# Binder changes against a Nudix hydrolase domain-containing protein

Target, a Nudix hydrolase domain-containing protein: MAIGIVAAPPHGVLFVERASHLRDHPGQIGLPGGGVDPADGGDPARTALRELREEVGVAPERVTIVGRLPEVSQQVNTFDVTPFVAVIAPGPFTIDGSETAGMFTIPLEFIVSGALRRGTIEFAERLIETYLLDYEGRRVWGLTGRILRSFVEHWHDGKCDLRGAVAAALTDVRRRHA

Starting minibinder: NREYYISLRFSDGEEYRFDMSEEEYEEIKERLEEALEENAGRYSEDEVFEDYMEKVLAELGELR

Predicted structure:
């Protein structure tokens, strides 16, 4: 999975919407990418690049990988997910209409400025923490919400230079496309 | 008078409640117990519960 920051103001993070006809998580908003494909040889970086190309039509040459986040999800019957932070050069996007109904961006500043909400799901006397980002009626939650929690934590962590690395990559990419 | 639901409550006090029939509630609860049993020793109960609830809420179409 990739947290892809488009290198054009307002520097939006790219999200995709699942097609409504899908059996699992219909219409759910997430990051580009998903489970591991054997064709990637177990390399999470190759997986992230392949999924950006397949889901939103972003060629690998447009992608600058800035960093890697710790594995966020150990969900039942899912692969371990290693999120990558990337900067995406401006250019066209092409949706794979079979599984992806749409794409949009959420401003980076909105995400890192405290908009991510902590919540609790309760059912049958059980409780679990969850995280929700609500941007203009678009709700990001579940696995993607936990990934965003990790991203925001690292963005503000003084021991991690994620913020500086993103800023440098945005500058370099924008110079190349000015 | 009886209410069968899943609750999602946020720290700011906003709450979502996903009402269902008794039959739906008991089916979801039964499937959860099956999932816990099938995955015992491989995943914690919290991990199984979290994964299952995300699938259920997506199927209900109330939170995307």
């Amino acid at each position: 999975m990739a947290i892809g920051i488009v290198a054009a103001p307002p520097h939006g993070v790219l999200f995709v919407e699942r097609a409504s006809h899908l059996r699992d998580h219909p219409g759910q908003i997430g990051l580009p990418g998903g489970g591991v494909d054997p064709a990637d040889g177990g390399d999470p970086a190759r997986t992230a690049l392949r999924e950006l190309r397949e889901e939103v039509g972003v060629a690998p040459e447009r992608v600058t990988i800035v960093g890697r986040l710790p594995e966020v999800s150990q969900q039942v019957n899912t692969f371990d997910v290693t999120p990558f932070v990337a900067v995406i050069a401006p250019g066209p996007f092409t949706i794979d209409g079979s599984e992806t109904a749409g794409m949009f961006t959420i401003p980076l500043e909105f995400i890192v400025s405290g908009a991510l909400r902590r919540g609790t799901i309760e059912f049958a006397e059980r409780l679990i923490e969850t995280y929700l980002l609500d941007y203009e009626g678009r709700r990001v939650w579940g696995l993607t919400g936990r990934i965003l929690r990790s991203f925001v934590e690292h963005w503000h962590d003084g021991k991690c230079d994620l913020r500086g690395a993103v800023a440098a990559a945005l500058t370099d990419v924008r110079r190349r496309h000015a | 008078n009886r209410e069968y639901y899943i609750s999602l409550r946020f720290s700011d006090g906003e709450e979502y409640r996903f009402d269902m029939s008794e039959e739906e509630y008991e089916e979801i609860k039964e499937r959860l117990e099956e999932a816990l049993e099938e995955n015992a020793g491989r995943y914690s109960e919290d991990e199984v519960f979290e994964d299952y609830m995300e699938k259920v809420l997506a199927e209900l179409g109330e939170l995307r």

All structures and binding outcomes here were computed rather than measured.

## Tyr43 to Leu, Glu45 to Ala

The binder's loop residue Tyr43 rested on target Gln75, and Glu45, in helix 2, formed a salt bridge with target Arg126. The predicted effect was neutral. Leu43 reached target Ser73 and Gln75, while binder Arg42 paired with target Asp80, perhaps offsetting the bridge that alanine could not make.

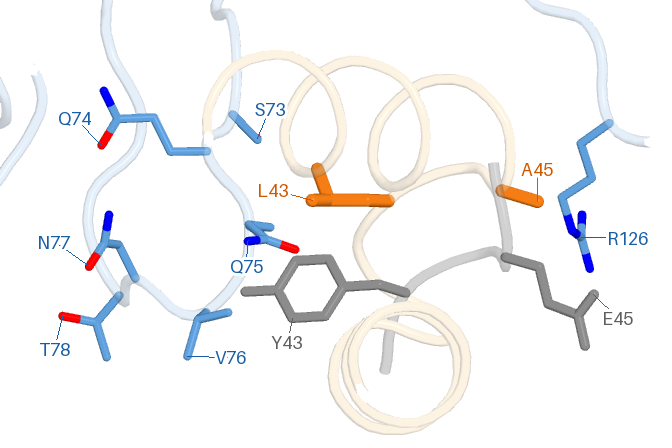
Tyr43 to Leu and Glu45 to Ala near target Gln75 and Arg126, with old side chains gray, new ones orange and target residues blue. Throughout, dashed lines are the polar contacts of just the one model drawn; the description keeps to bonds found in a majority of the models.

## Phe10 to Leu, Asp12 to Leu, Asp51 to Gly

Phe10, in strand 1, covered target Arg117 to Gly119 and Leu132. Loop residue Asp12 paired with target Arg117, and Asp51, in helix 2, met target Gln75 and Val76. This candidate ranked about level with the working design. All three replacements made little or no contact, suggesting that the original contacts were individually dispensable or compensated elsewhere.

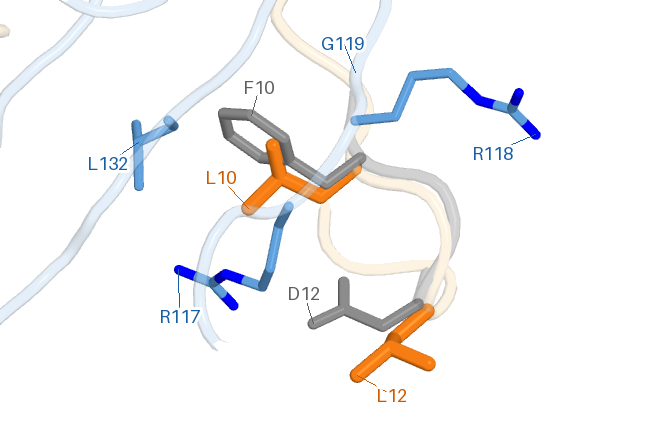
Phe10 to Leu and Asp12 to Leu beside target Arg117 and Leu132.

## Ile6 to Tyr, Leu8 to Ala, Glu50 to Pro

In strand 1, Ile6 lay against target Phe123 and Leu8 grazed target Ile121. Glu50, in helix 2, touched target Ile128 and paired with target Arg146. The predicted loss was large, and no reliable binding arrangement emerged. Proline may have disrupted the helix, or the resized strand residues may have spoiled the packing.

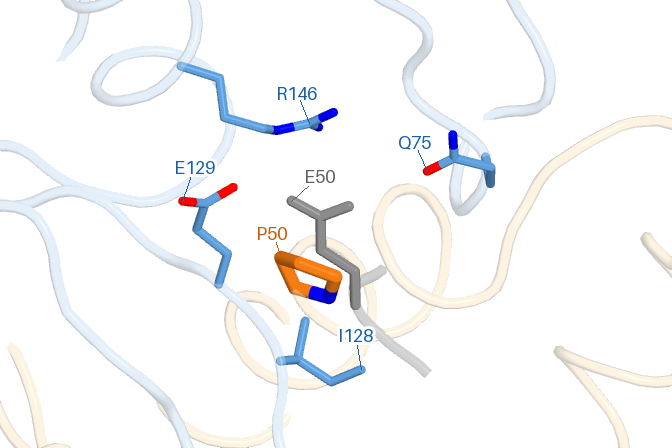
Glu50 to Pro near target Ile128 and Arg146.

## Arg9 to Lys, Leu32 to Phe, Glu45 to Asp

Arg9, in strand 1, made a backbone hydrogen bond with target Thr120. Leu32, in helix 1, contacted target Phe123, and Glu45 paired with target Arg126. These changes were expected neither to help nor to hurt. Lys9 and Asp45 preserved their interactions, as conservative replacements often do, while Phe32 settled against target Arg126.

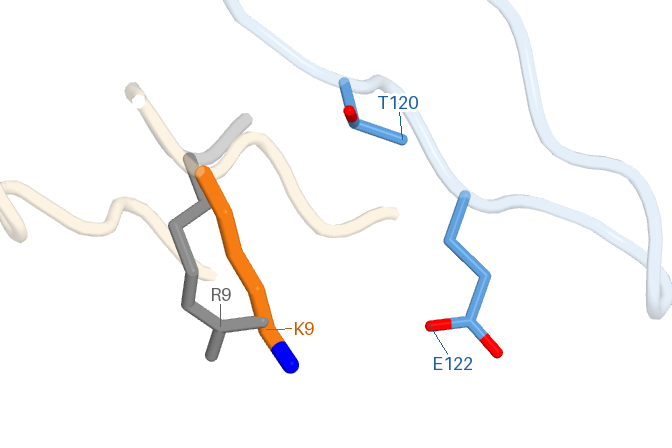
Arg9 to Lys beside target Thr120 and Glu122.

## Arg9 to Asn, Phe10 to Gln, Glu14 to His

Arg9 bonded to target Thr120, Phe10 lay across target Arg117 and Leu132, and Glu14, in strand 2, paired with that arginine. The ranking barely moved. Gln10 still touched target Leu132, while His14 had no lasting contact. Asn9 retained the hydrogen bond, presumably because backbone pairing needs no particular side chain.

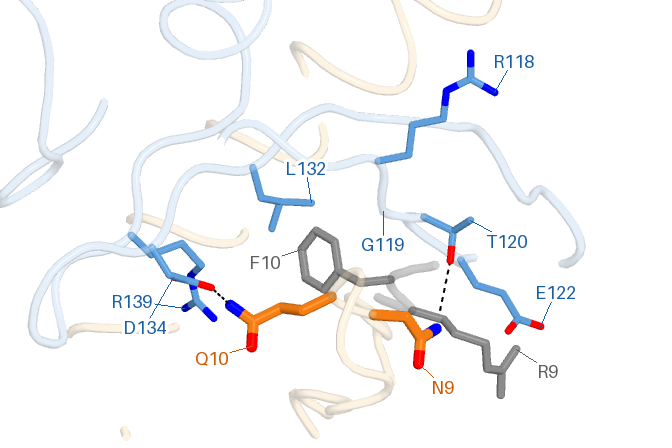
Phe10 to Gln and Arg9 to Asn near target Thr120 and Leu132.

## Ile6 to Asn, Lys29 to Met, Asp51 to Val

Ile6 and helix 1 residue Lys29 both touched target Phe123, with Lys29 also reaching target Ala124. Asp51 met target Gln75 and Val76. The combination was computed to be strongly unfavorable, with no trustworthy placement of the binder. Asparagine may have been too polar beside the target's ring, although valine, a poor helix former, could also have contributed.

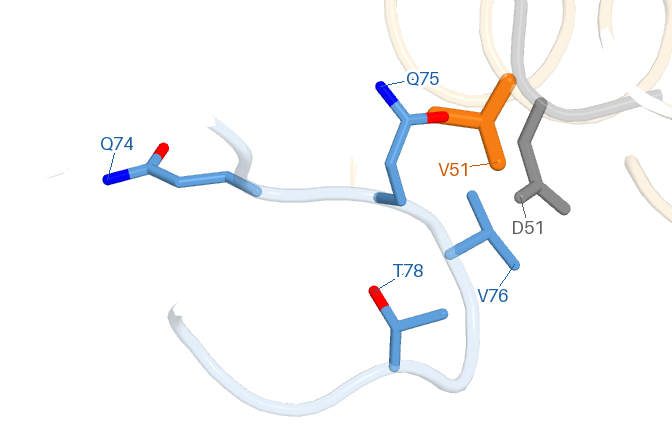
Asp51 to Val, overlaid on the earlier design's pose, near target Gln75 and Val76.

## Glu50 to Asn, Ala58 to Tyr

In helix 2, Glu50 paired with target Arg146 and Ala58 touched target His25. There was no clear predicted gain or loss. Asn50 traded the salt bridge for a hydrogen bond to the backbone of target Glu129, and Tyr58 packed against and bonded to target Pro26. A neutral polar residue thus seemed tolerable at position 50.

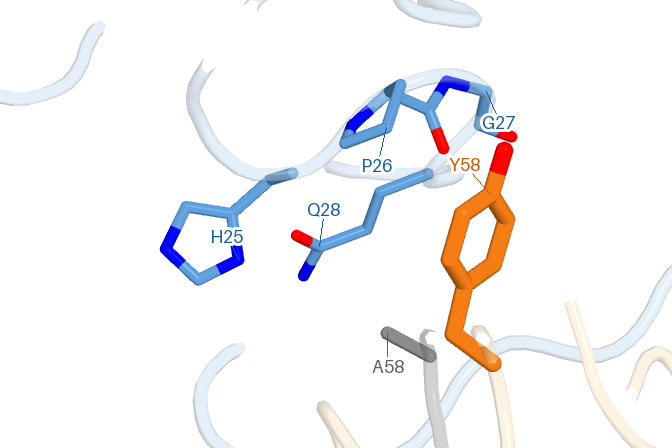
Ala58 to Tyr beside target His25 and Pro26.

## Ser11 to Asp, Glu47 to Leu, Lys55 to Gln

Loop residue Ser11 shared a backbone hydrogen bond with target Arg118. In helix 2, Glu47 only brushed target Gln75, as Lys55 did target His25 and Val76. The predicted effect was positive, and this candidate became the working design.

Asp11 added a salt bridge to target Arg118, and Leu47 packed against target Ser73 and Leu143. Gln55 hydrogen-bonded to the backbone of target Arg23 and His25. Each change supplied suitable chemistry at an underused position, so any could have contributed.

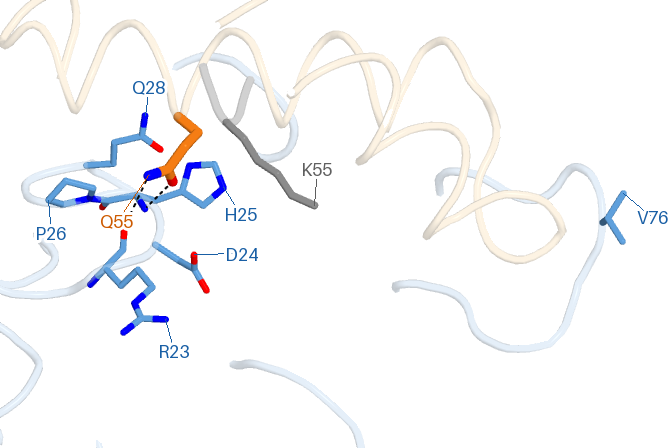
Lys55 to Gln beside target Arg23, Asp24 and His25.

## Glu14 to Arg, Glu54 to Met

Glu14 paired with target Arg117, while Glu54, in helix 2, lay against target His25, Gln28 and Trp141. The candidate ranked better, and both changes were carried forward.

Arg14 found an oppositely charged partner in target Asp134. Met54 kept a backbone bond to target Gln28 and packed against target Trp141 and Gly142, a surface that probably suited a flexible hydrophobic chain better than a carboxylate. Binder Tyr5 and Leu8 also gained contacts, although Asp11 and Asp12 lost salt bridges. Neither change was tested alone.

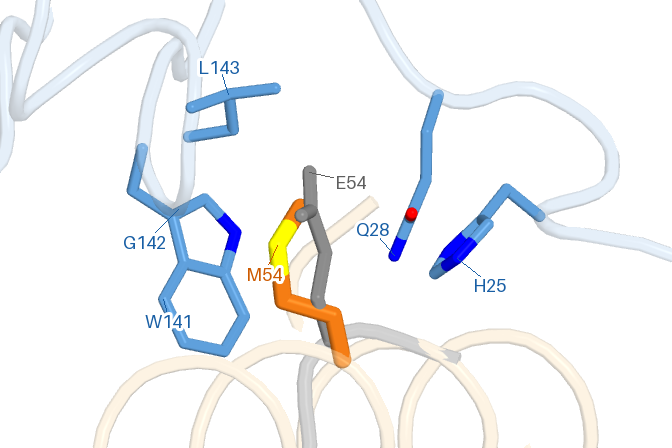
Glu54 to Met among target Gln28, Trp141 and Gly142.

## Tyr25 to Phe, Glu50 to Lys, Met53 to Thr

Tyr25, in helix 1, touched target Phe123 and Ala124. Glu50 now bonded to target Thr130 as well as Arg146, and Met53, in helix 2, contacted target Ile121 and Phe123. These changes were expected to hurt considerably. Phe25 and Thr53 kept their partners, but Lys50 put a positive charge close to target Arg146. Repulsion was a plausible cause, since removing the charge had been tolerated, though the shorter Thr53 may also have packed less well.

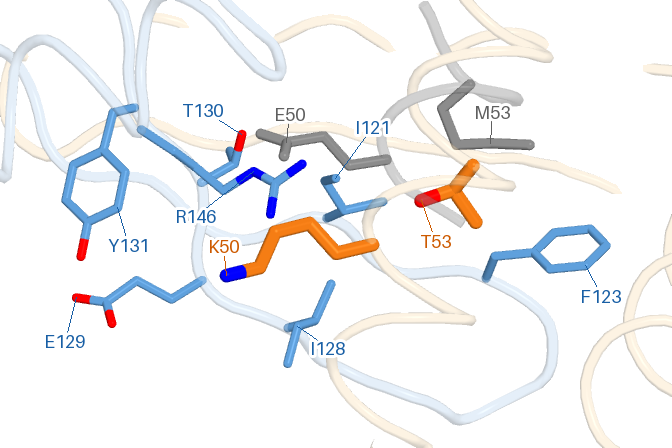
Glu50 to Lys and Met53 to Thr near target Ile121, Phe123 and Arg146.

## Leu47 to Ile, Arg64 to Ser

Leu47 contacted target Ser73 and Leu143, while terminal Arg64 skimmed target Pro26, Gly27 and Arg139. The predicted effect was negligible. Ile47 touched target Ser73 and Arg146, apparently an equivalent fit, and Ser64 stayed peripheral.

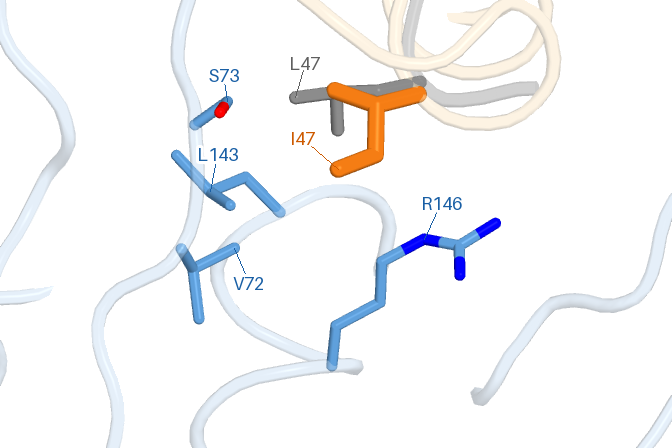
Leu47 to Ile near target Ser73, Leu143 and Arg146.

## Glu50 to Asp, Arg64 to His

Glu50 bonded to target Thr130 and Arg146, whereas Arg64 hardly engaged the target. The pair was computed to be neutral. Asp50 preserved both bonds, suggesting that the site accepted either acid, and His64 made no stable contact.

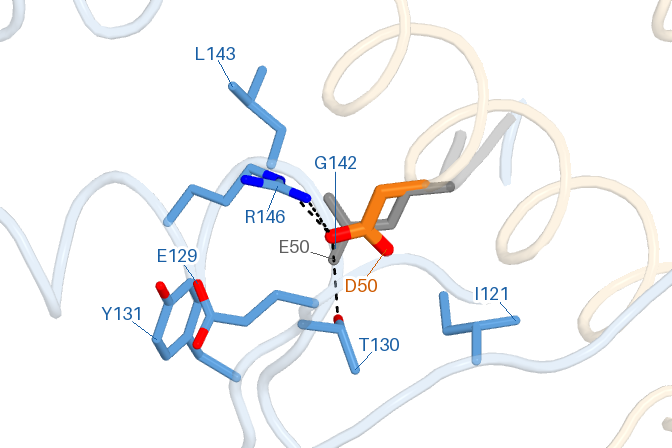
Glu50 to Asp beside target Thr130 and Arg146.

## Phe10 to Tyr, Phe49 to Leu, Arg64 to Leu

Phe10 touched target Arg117, Gly119, Thr130 and Leu132. Phe49, in helix 2, spanned target Ile121, Phe123, Arg126 and Ile128, while Arg64 was marginal. This candidate ranked worse. Leu64 reached target Trp141, but Tyr10 lost target Arg117 and Thr130, and Leu49 lost target Ile121 and Phe123. Because positions 10 and 64 had tolerated other changes, reduced hydrophobic coverage at 49 was the likelier cause, though unproven.

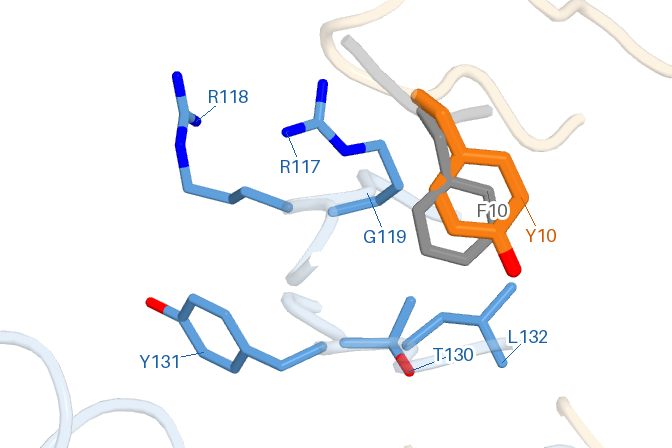
Phe10 to Tyr near target Gly119 and Leu132.

## Leu32 to Asp, Ser44 to Asn, Leu47 to Ile

Leu32 touched target Phe123, loop residue Ser44 met target Gln75, and Leu47 contacted target Ser73 and Leu143. The predicted outcome was essentially unchanged. Ile47 again reached target Arg146, while Asp32 and Asn44 largely disengaged and binder Glu45 lost its salt bridge. Those lost contacts probably mattered little.

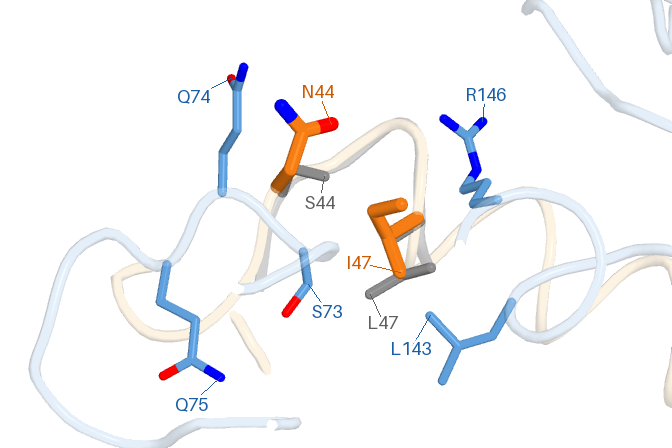
Leu47 to Ile and Ser44 to Asn near target Ser73, Gln75 and Arg146.

## Tyr5 to Leu, Leu8 to Arg

In strand 1, Tyr5 packed against and hydrogen-bonded to target Glu122, and Leu8 contacted target Ile121 and Trp141. A large predicted loss followed. Neither replacement held a contact, and the binder shifted, losing its backbone bonds to target Thr120 and Glu122. Arginine probably suited the hydrophobic site poorly, although losing the tyrosine may also have mattered.

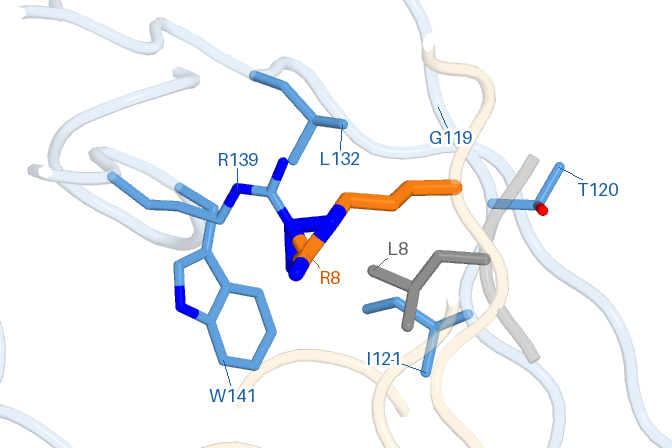
Leu8 to Arg near target Ile121 and Trp141.

## The final design

The best design combined Ser11 to Asp, Glu14 to Arg, Glu47 to Leu, Glu54 to Met and Lys55 to Gln. It ranked far better than the start, with a confidently predicted interface.

Final sequence: NREYYISLRFDDGREYRFDMSEEEYEEIKERLEEALEENAGRYSEDLVFEDYMMQVLAELGELR

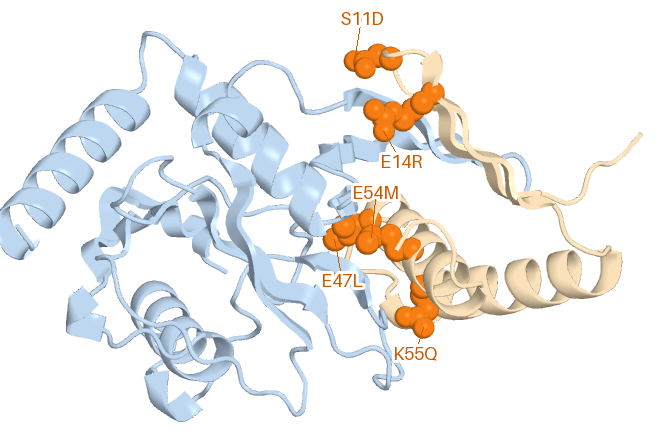
The final complex, with the target pale blue, the binder pale orange and the side chains that differ from the start as orange spheres.

## What the predictions favor

The predictions favored backbone pairing of binder residues 7, 9 and 11 with target Glu122, Thr120 and Arg118. Alongside it, hydrophobic binder residues Ile6, Leu8, Phe49, Met53 and Met54 covered target Ile121, Phe123 and Trp141. Around that core, the preferred binder had an acid at 11 near the target's arginines, Arg14 opposite target Asp134, an aliphatic residue at 47, and Gln55 bonding to the target's His25 loop. Binder position 50, facing target Arg146, accepted an acid or asparagine, while 9, 32, 45 and 64 were permissive.

The changes to avoid, all seen only in combinations, were proline or lysine at 50, tyrosine or asparagine at 6, alanine or arginine at 8, and smaller side chains at 49 or 53.